# Nanobody design against a gammaproteobacterial OstA-like domain

The starting design is a nanobody that sits with its CDR2 against the strands of its target, an organic solvent tolerance-like N-terminal domain-containing protein from Gammaproteobacteria. All structures and outcomes here come from computation, and none is measured.

Target sequence: MIKKILSLFLACSLYAGEPDDLVINSDKVNIANNENKVIFSENISIDSGMVLINANKAIYDNDTKIIEITGNPSSLKSLDNKKDFYGSASKIVFYNNEKVHLIGNAKMKYDNMTISSEKIIFSPSSGFIESN

Starting nanobody: QVQLVESGGGLVQPRGSLRLSCAASGFTGLPDLVSWYRQAPGKEREMVSTIIELVKNTNYSDSVKGRFTISRDNAKNTVYLHMNSLKPEDTAVYYCNAQEGPLNPWGQGTQVTVSS

Predicted starting complex, target first:
């Protein structure tokens, strides 16, 4: 069971389109070519395959691929029904599924735990949470 | 050495359709961020549509939303603009533009003329 799936996964994962696509949707988009950035505004949703982030503004840096997200507040939640986490903050910095920063009145609920801090570092892939 | 070449423009009747192509060469693959702009006589160049592959985003100006569709074909290193329900107000030179690192090339443009 697991070995056959893992073997196919390893052989095809580079070209089979693993569901780790990053999708940004918004009502408005502005291109800041001179700064190599894309500004998304109004009704922002960011789907990383593991989390869904909702916000009012997101800045995509086309050089670093880092997304800086702001809202009143910005929110983050799990996309897997078997995992139950939720977070909010004034700003979320999405580096990848390994590292997300929640900054400014940051709150995180995970496995019946609640964490409040000025900054929370969260790894969607591992579930690691660090504060202050 | 990087180059963008537009094609597919022409004369078309109102409510007609055209497909514009933007062929990229000299890049390592098709750039992530590709946009279509247009410029009508006596007007400033304006954004029409943008595609950003890494975040699966397409965007359209209000004047073309619902009528135009941007798409890409990575195997052909080409971005398309499918234009439907064309209006005389769509008459312009259409340019493609890409951003890849410090490079921000423009094509030479393709004329679209919608008869009135």
């Amino acid at each position: 069971m697991i070995k056959k799936i893992l073997s196919l996964f390893l052989a095809c994962s580079l070209y089979a389109g693993e569901p780790d696509d990053l999708v940004i949707n918004s009502d408005k988009v502005n291109i800041a070519n001179n700064e190599n950035k894309v500004i998304f505004s109004e009704n922002i949703s960011i789907d990383s395959g593991m989390v869904l982030i909702n916000a009012n503004k997101a800045i995509y840096d086309n050089d670093t691929k880092i997304i800086e997200i702001t809202g009143n507040p910005s929110s983050l939640k799990s996309l897997d029904n078997k995992k139950d986490f939720y977070g909010s903050a004034s700003k979320i910095v999405f580096y990848n599924n390994e590292k997300v920063h929640l900054i400014g009145n940051a709150k995180m609920k995970y496995d019946n735990m609640t964490i409040s801090s000025e900054k929370i570092i969260f790894s969607p892939s591992s579930g690691f949470i660090e504060s202050n | 050495q990087v180059q963008l070449v537009e094609s597919g423009g022409g004369l078309v009747q109102p409510r007609g359709s055209l497909r514009l192509s933007c062929a990229a060469s000299g890049f390592t693959g098709l750039p992530d961020l590709v946009s279509w702009y247009r410029q009508a006589p006596g007007k400033e160049r304006e954004m029409v549509s943008t595609i950003i592959e890494l975040v699966k985003n397409t965007n359209y100006s209000d004047s073309v939303k619902g009528r135009f569709t941007i798409s890409r074909d990575n195997a052909k290193n080409t971005v398309y603009l499918h234009m439907n329900s064309l209006k005389p107000e769509d008459t312009a030179v259409y340019y493609c533009n890409a951003q890849e690192g410090p490079l921000n090339p423009w094509g030479q443009g393709t004329q679209v003329t919608v008869s009135s």

Residues are numbered sequentially along each chain, without an antibody numbering scheme. The binder's Val55 forms a backbone-to-backbone hydrogen bond with target Ile24 and rests its side chain on target Leu22, Ile24 and Tyr60. The binder's Asn57 also hydrogen-bonds to the Ile24 backbone and touches target Phe40. Around them, binder Thr50, Ile52, Leu54 and Asn59 meet target Ile31, Val38, Lys65 and Val29, respectively, while binder Lys56 lies against target Asp21 and Val23. From CDR3, Gln99 reaches target Asn36.

1. What does N59W do in CDR2? The variant scores below the starting design, which is kept. Tryptophan rests on target Val29, just as asparagine does, so the much larger side chain finds no new partner. Elsewhere, binder Met47 picks up target Ile31 and binder Gln99 picks up target Asn33. These contacts do not explain the decline.

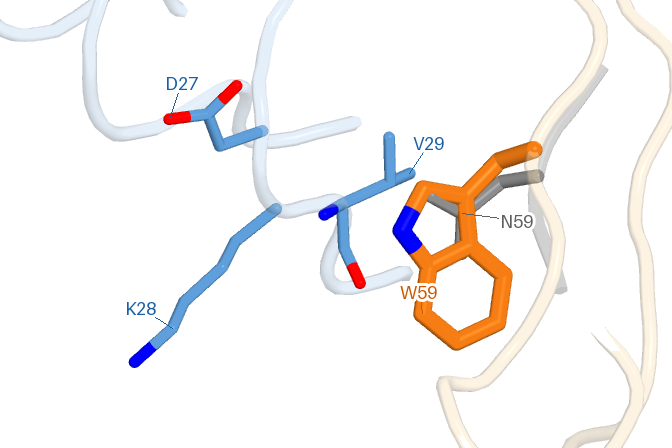
N59W beside target Asp27, Lys28 and Val29, with the old side chain gray, the new one orange and target residues blue. These views use one predicted model apiece and draw its polar contacts as dashes; the text goes by what most predictions agree on, which may be fewer bonds.

2. How does V55T fare? Predicted binding is weaker than for the starting design, and the variant cannot be placed reliably on the target. Threonine has nearly the shape of valine but trades a methyl group for a hydroxyl. That polar group probably suits the largely nonpolar patch of target Leu22, Ile24 and Tyr60 less well.

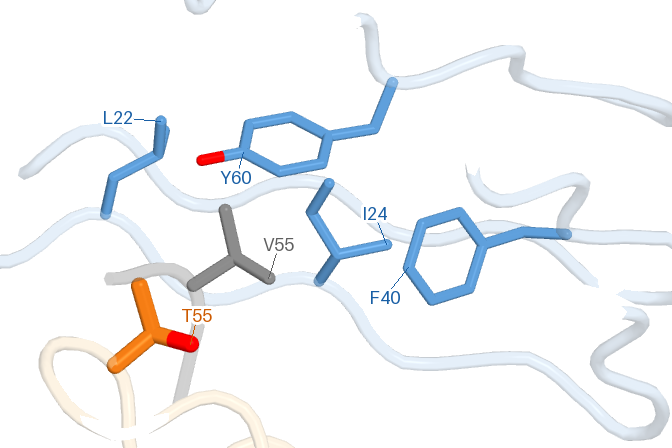
V55T laid onto the earlier pose, with target Leu22, Ile24, Phe40 and Tyr60.

3. What follows from I52P? This variant scores far below the starting design, and its position on the target is uncertain. The binder's Ile52 offers a hydrophobic surface to target Val38. Proline has less reach, restricts the backbone and lacks an amide hydrogen, so it may both give up that contact and distort CDR2.

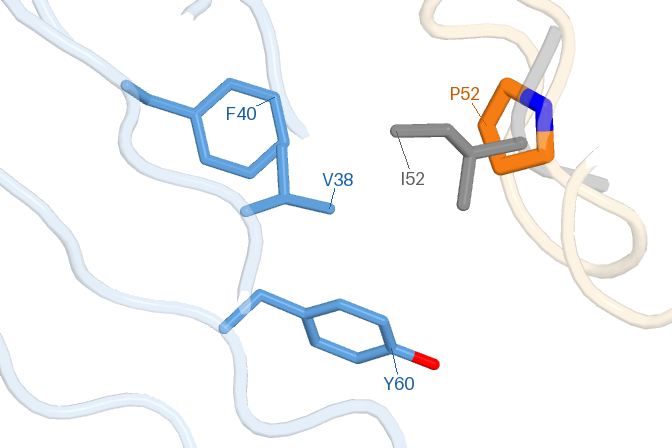
I52P laid onto the earlier pose, near target Val38, Phe40 and Tyr60.

4. What about Q99R in CDR3? It scores about level with the starting design, which remains the best design so far. Glutamine's contact with target Asn36 gives way to a hydrogen bond from arginine to target Asn33. Binder Asp32 also gains a salt bridge to target Lys65, and binder Ile52 reaches target Tyr60, yet the additions bring no net predicted benefit.

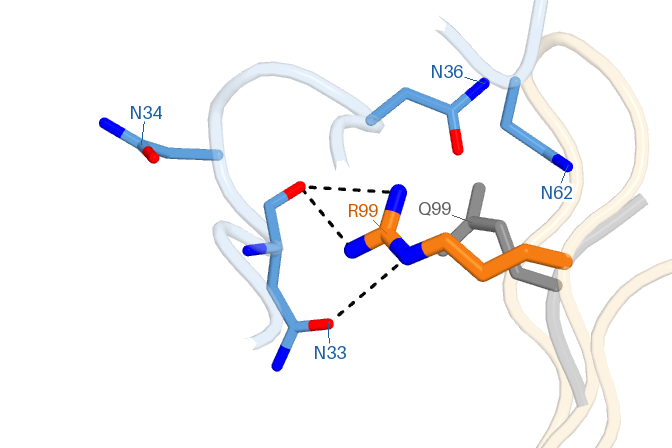
Q99R with target Asn33, Asn34, Asn36 and Asn62.

5. How do T50Q and N59M work together? Predicted binding is far weaker than at the start, and no dependable arrangement of the complex emerges. The original threonine and asparagine lie on target Ile31 and Val29, respectively. Both replacements are longer and more flexible and may fit poorly against that strand, but their effects cannot be separated.

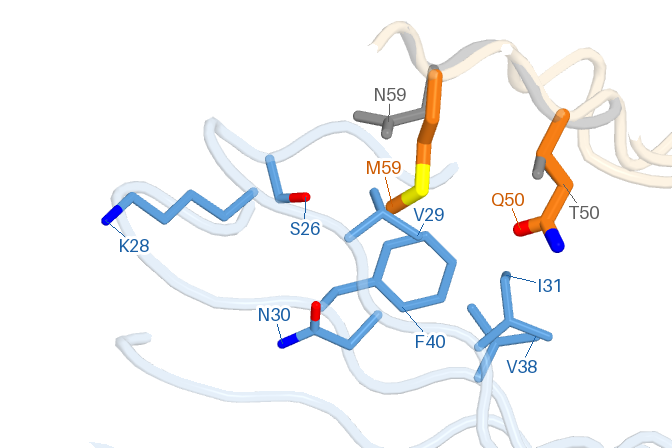
T50Q and N59M laid onto the earlier pose, with target residues including Val29, Ile31, Val38 and Phe40.

6. What happens when L33I in CDR1 is paired with N57Y in CDR2? The variant scores above the start and becomes the best design so far. Tyr57 gives up asparagine's hydrogen bond to the target Ile24 backbone, but spreads over target Ile24, Asn25, Ser26, Val29 and Phe40 and hydrogen-bonds to Ser26. A ring with a polar tip seems well matched to this mixed surface. Binder Ile33 settles against target Asn62, which leucine only grazes. Among other adjustments, binder Ile52 gains target Phe40 and binder Thr50 loosens from target Ile31. The credit belongs to the pair, and both changes carry forward.

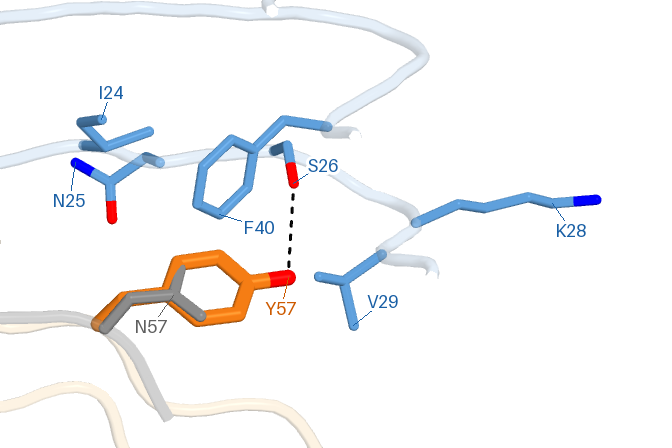
N57Y among target Ile24, Asn25, Ser26, Lys28, Val29 and Phe40.

7. What is the effect of Y57S on this new design? It scores below the best design so far, so tyrosine stays. Serine retains only the contact with target Phe40, losing the Ser26 hydrogen bond and the rest of the ring's coverage. Gains elsewhere, including a hydrogen bond from binder Asp32 to target Tyr60, do not compensate. Because binder Ile33 is still present, the comparison suggests that tyrosine contributes in its own right.

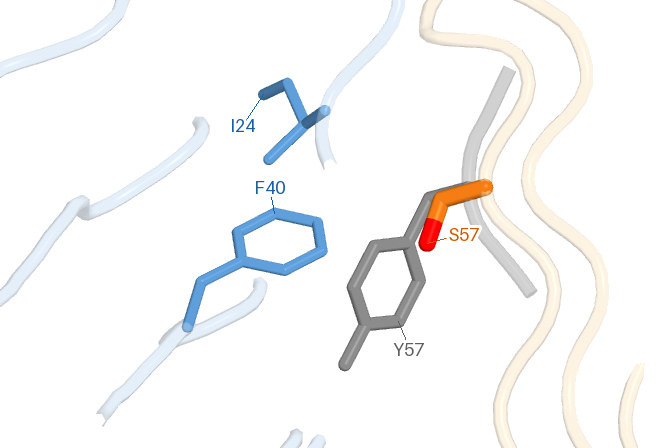
Y57S near target Ile24 and Phe40, with the old binder laid onto the new pose.

8. How does N59W fare with Ile33 and Tyr57 in the binder? Predicted binding is stronger, making this the best design so far. Trp59 keeps the contact with target Val29, extends to Lys28 and hydrogen-bonds to the backbone of Asp27. Binder Asp32 also gains a hydrogen bond to target Tyr60. The same change scores below the starting design in variant 1, so its value depends on its surroundings. One possibility is that nearby Tyr57 helps position the indole ring along the target strand.

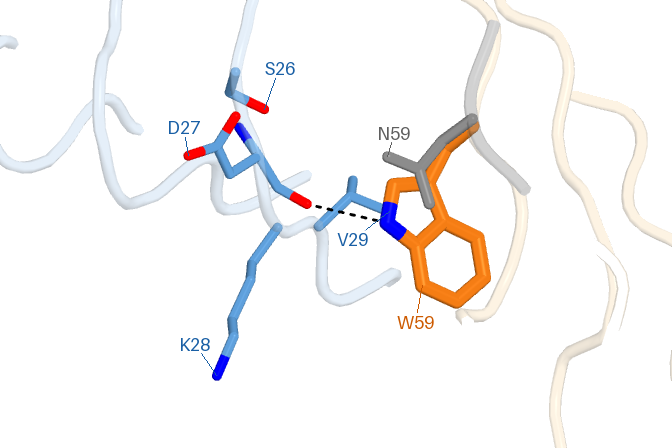
N59W alongside target Ser26, Asp27, Lys28 and Val29.

9. What does G101I do in CDR3? The variant scores far below the best design so far and is dropped. The glycine backbone hydrogen-bonds to target Asn36, whereas isoleucine only brushes target Asn34. The binder shifts, making some new contacts, but its Tyr57 loses target Asn25 and the Ser26 hydrogen bond, and its Ile52 leaves target Phe40. Glycine may permit a loop shape or close approach that a branched side chain prevents.

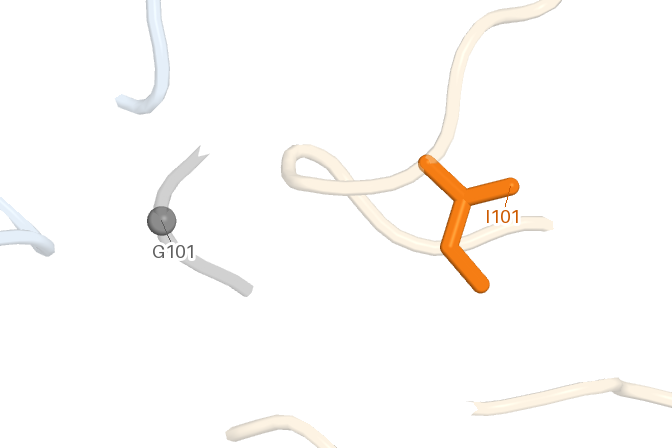
G101I with the old binder laid onto the new pose and no target residue near enough to draw.

10. What comes of V55I? Predicted binding is far weaker than for the best design so far, and valine stays. Isoleucine touches target Leu22 and Tyr60 but loses both the side-chain contact and the backbone hydrogen bond with Ile24. Nearby, binder Lys56 and Tyr57 lose target Val23 and Asn25, respectively. The extra carbon probably pushes CDR2 away from this strand, a cost that a new salt bridge between binder Asp32 and target Lys65 does not cover.

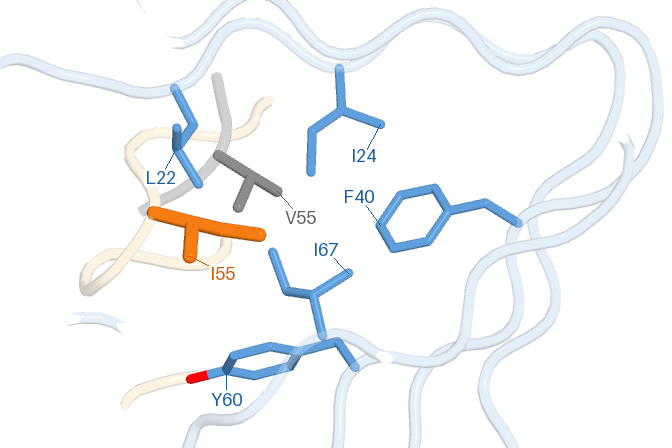
V55I with target Leu22, Ile24, Phe40, Tyr60 and Ile67.

11. How does the combination of T50Q and G101K compare? It scores far below the best design so far, with no trustworthy placement, and neither change is kept. Binder Thr50 only skims target Val29 and Ile31, while binder Gly101 bonds through its backbone to target Asn36. Longer side chains could crowd either site. That would agree with variants 5 and 9, though this pair cannot show which change is responsible.

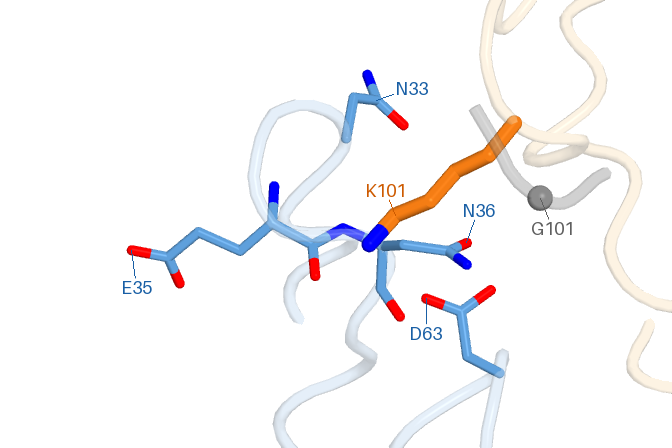
G101K laid onto the earlier pose, near target Asn33, Glu35, Asn36 and Asp63.

12. What about D32N in CDR1? This variant scores above the best design so far and takes its place. Asparagine keeps aspartate's hydrogen bond to target Tyr60 and adds one to target Asn62. The neutral amide is similar in size to the carboxylate but can donate hydrogen bonds as well as accept them, which plausibly explains the gain. It comes even though binder Met47 leaves target Ile31 and binder Gln99 loses its hydrogen bond to target Asn36.

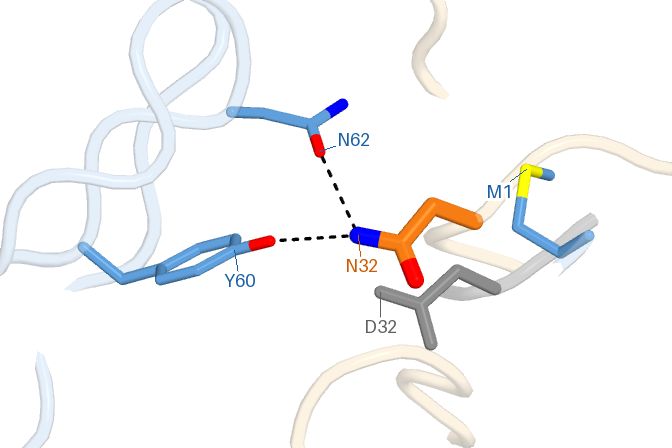
D32N with target Met1, Tyr60 and Asn62.

13. What does V55I do now that the binder carries Asn32? It scores far below the best design so far and is set aside. Isoleucine again holds target Leu22 and Tyr60 while losing Ile24 and its backbone hydrogen bond. Binder Lys56 parts from target Val23, and binder Ile52 trades target Phe40 for Tyr60. The repeated pattern suggests a tight size limit at position 55.

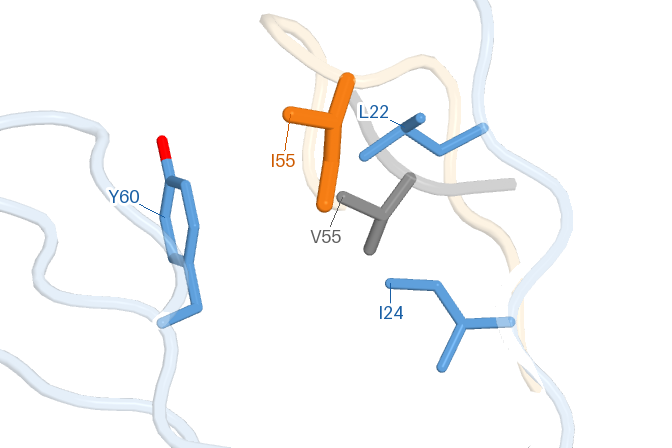
V55I beside target Leu22, Ile24 and Tyr60.

14. How does N104L in CDR3 affect the design? Predicted binding is essentially unchanged, so the best design so far keeps asparagine. That residue makes only glancing contact with target Asn33, and leucine finds no consistent partner. Binder Leu103 now meets target Asn33, while binder Met47 replaces binder Ile33 against target Ile31. Position 104 appears to lie at the margin of the interface.

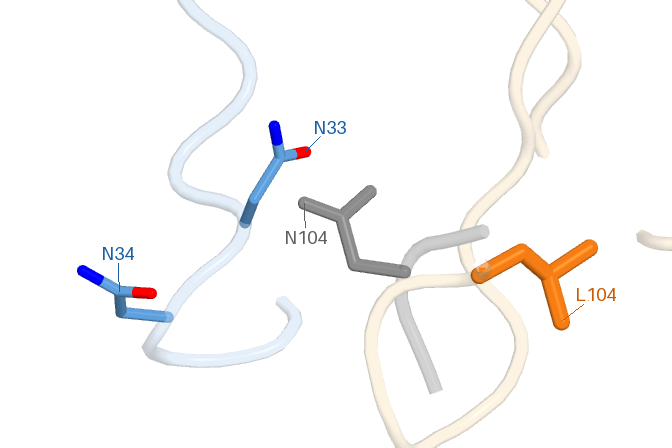
N104L near target Asn33 and Asn34.

15. What happens with I52F? Predicted binding is far weaker than for the best design so far, so isoleucine is retained. Phenylalanine touches the same target residues, Val38 and Phe40, and the losses appear around it. Binder Ile33 comes off target Ile31 and Val38, and binder Tyr57 loses target Asn25. The larger ring may act as a wedge, keeping its own contacts while holding its neighbors away.

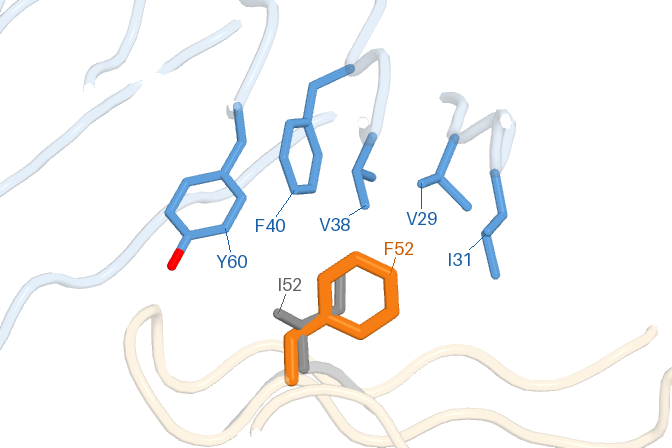
I52F among target Val29, Ile31, Val38, Phe40 and Tyr60.

16. What do V55I and Y57S do together? The variant scores far below the best design so far, and neither change carries forward. Ile55 loses the backbone pairing with target Ile24, and Ser57 merely grazes target Leu22 and Ile24 in place of tyrosine's broad contact. The binder shifts, bringing its Met47 onto target Val29 and Ile31 while its Trp59 loses the hydrogen bond to target Asp27. Each change also weakens predicted binding alone, and there is no sign that the smaller serine makes room for the larger isoleucine.

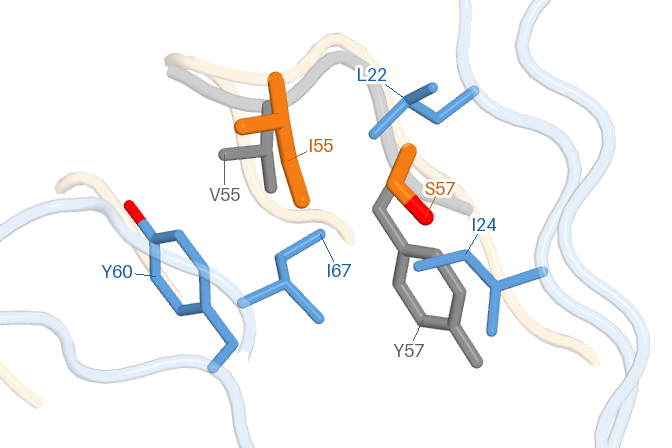
V55I and Y57S near target Leu22, Ile24, Tyr60 and Ile67, with the old binder laid onto the new pose.

The best design overall is variant 12, which carries D32N, L33I, N57Y and N59W. It scores far above the starting design, and its interface is predicted with confidence.

Final nanobody: QVQLVESGGGLVQPRGSLRLSCAASGFTGLPNIVSWYRQAPGKEREMVSTIIELVKYTWYSDSVKGRFTISRDNAKNTVYLHMNSLKPEDTAVYYCNAQEGPLNPWGQGTQVTVSS

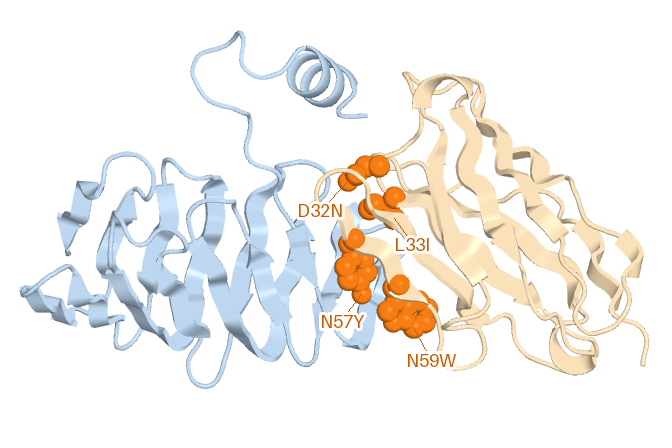
The whole final complex, with the target pale blue, the binder pale orange and the side chains that differ from the start as orange spheres.

Against this target, the predictions favor a CDR2 that lies close along the stretch from target Asp21 to Val29. Binder position 55 does best with valine, which pairs its backbone with target Ile24 and fits against Leu22 and Tyr60. Position 52 favors isoleucine on target Val38 and Phe40. Larger side chains suit positions 57 and 59, where aromatic residues can both cover the surface and form hydrogen bonds: tyrosine with target Ser26, and tryptophan with the target Asp27 backbone. The tryptophan helps only in the design that already has Ile33 and Tyr57.

In CDR1, the predictions favor a neutral amide at position 32, facing target Tyr60 and Asn62. Binder Ile33 adds contact with target Ile31, Val38 and Asn62, although its separate effect is untested. Binder Leu54 and Lys56 also touch the target but are never varied, and the changes tried at positions 99 and 104 make little difference.

The predictions argue against threonine or isoleucine at binder position 55, proline or phenylalanine at 52, serine at 57, and a bulky replacement for Gly101. Glutamine at 50 is doubtful, since it appears only in pairs, both with far weaker predicted binding. Across these variants, new contacts at the edges do not make up for losing the backbone pairing with target Ile24.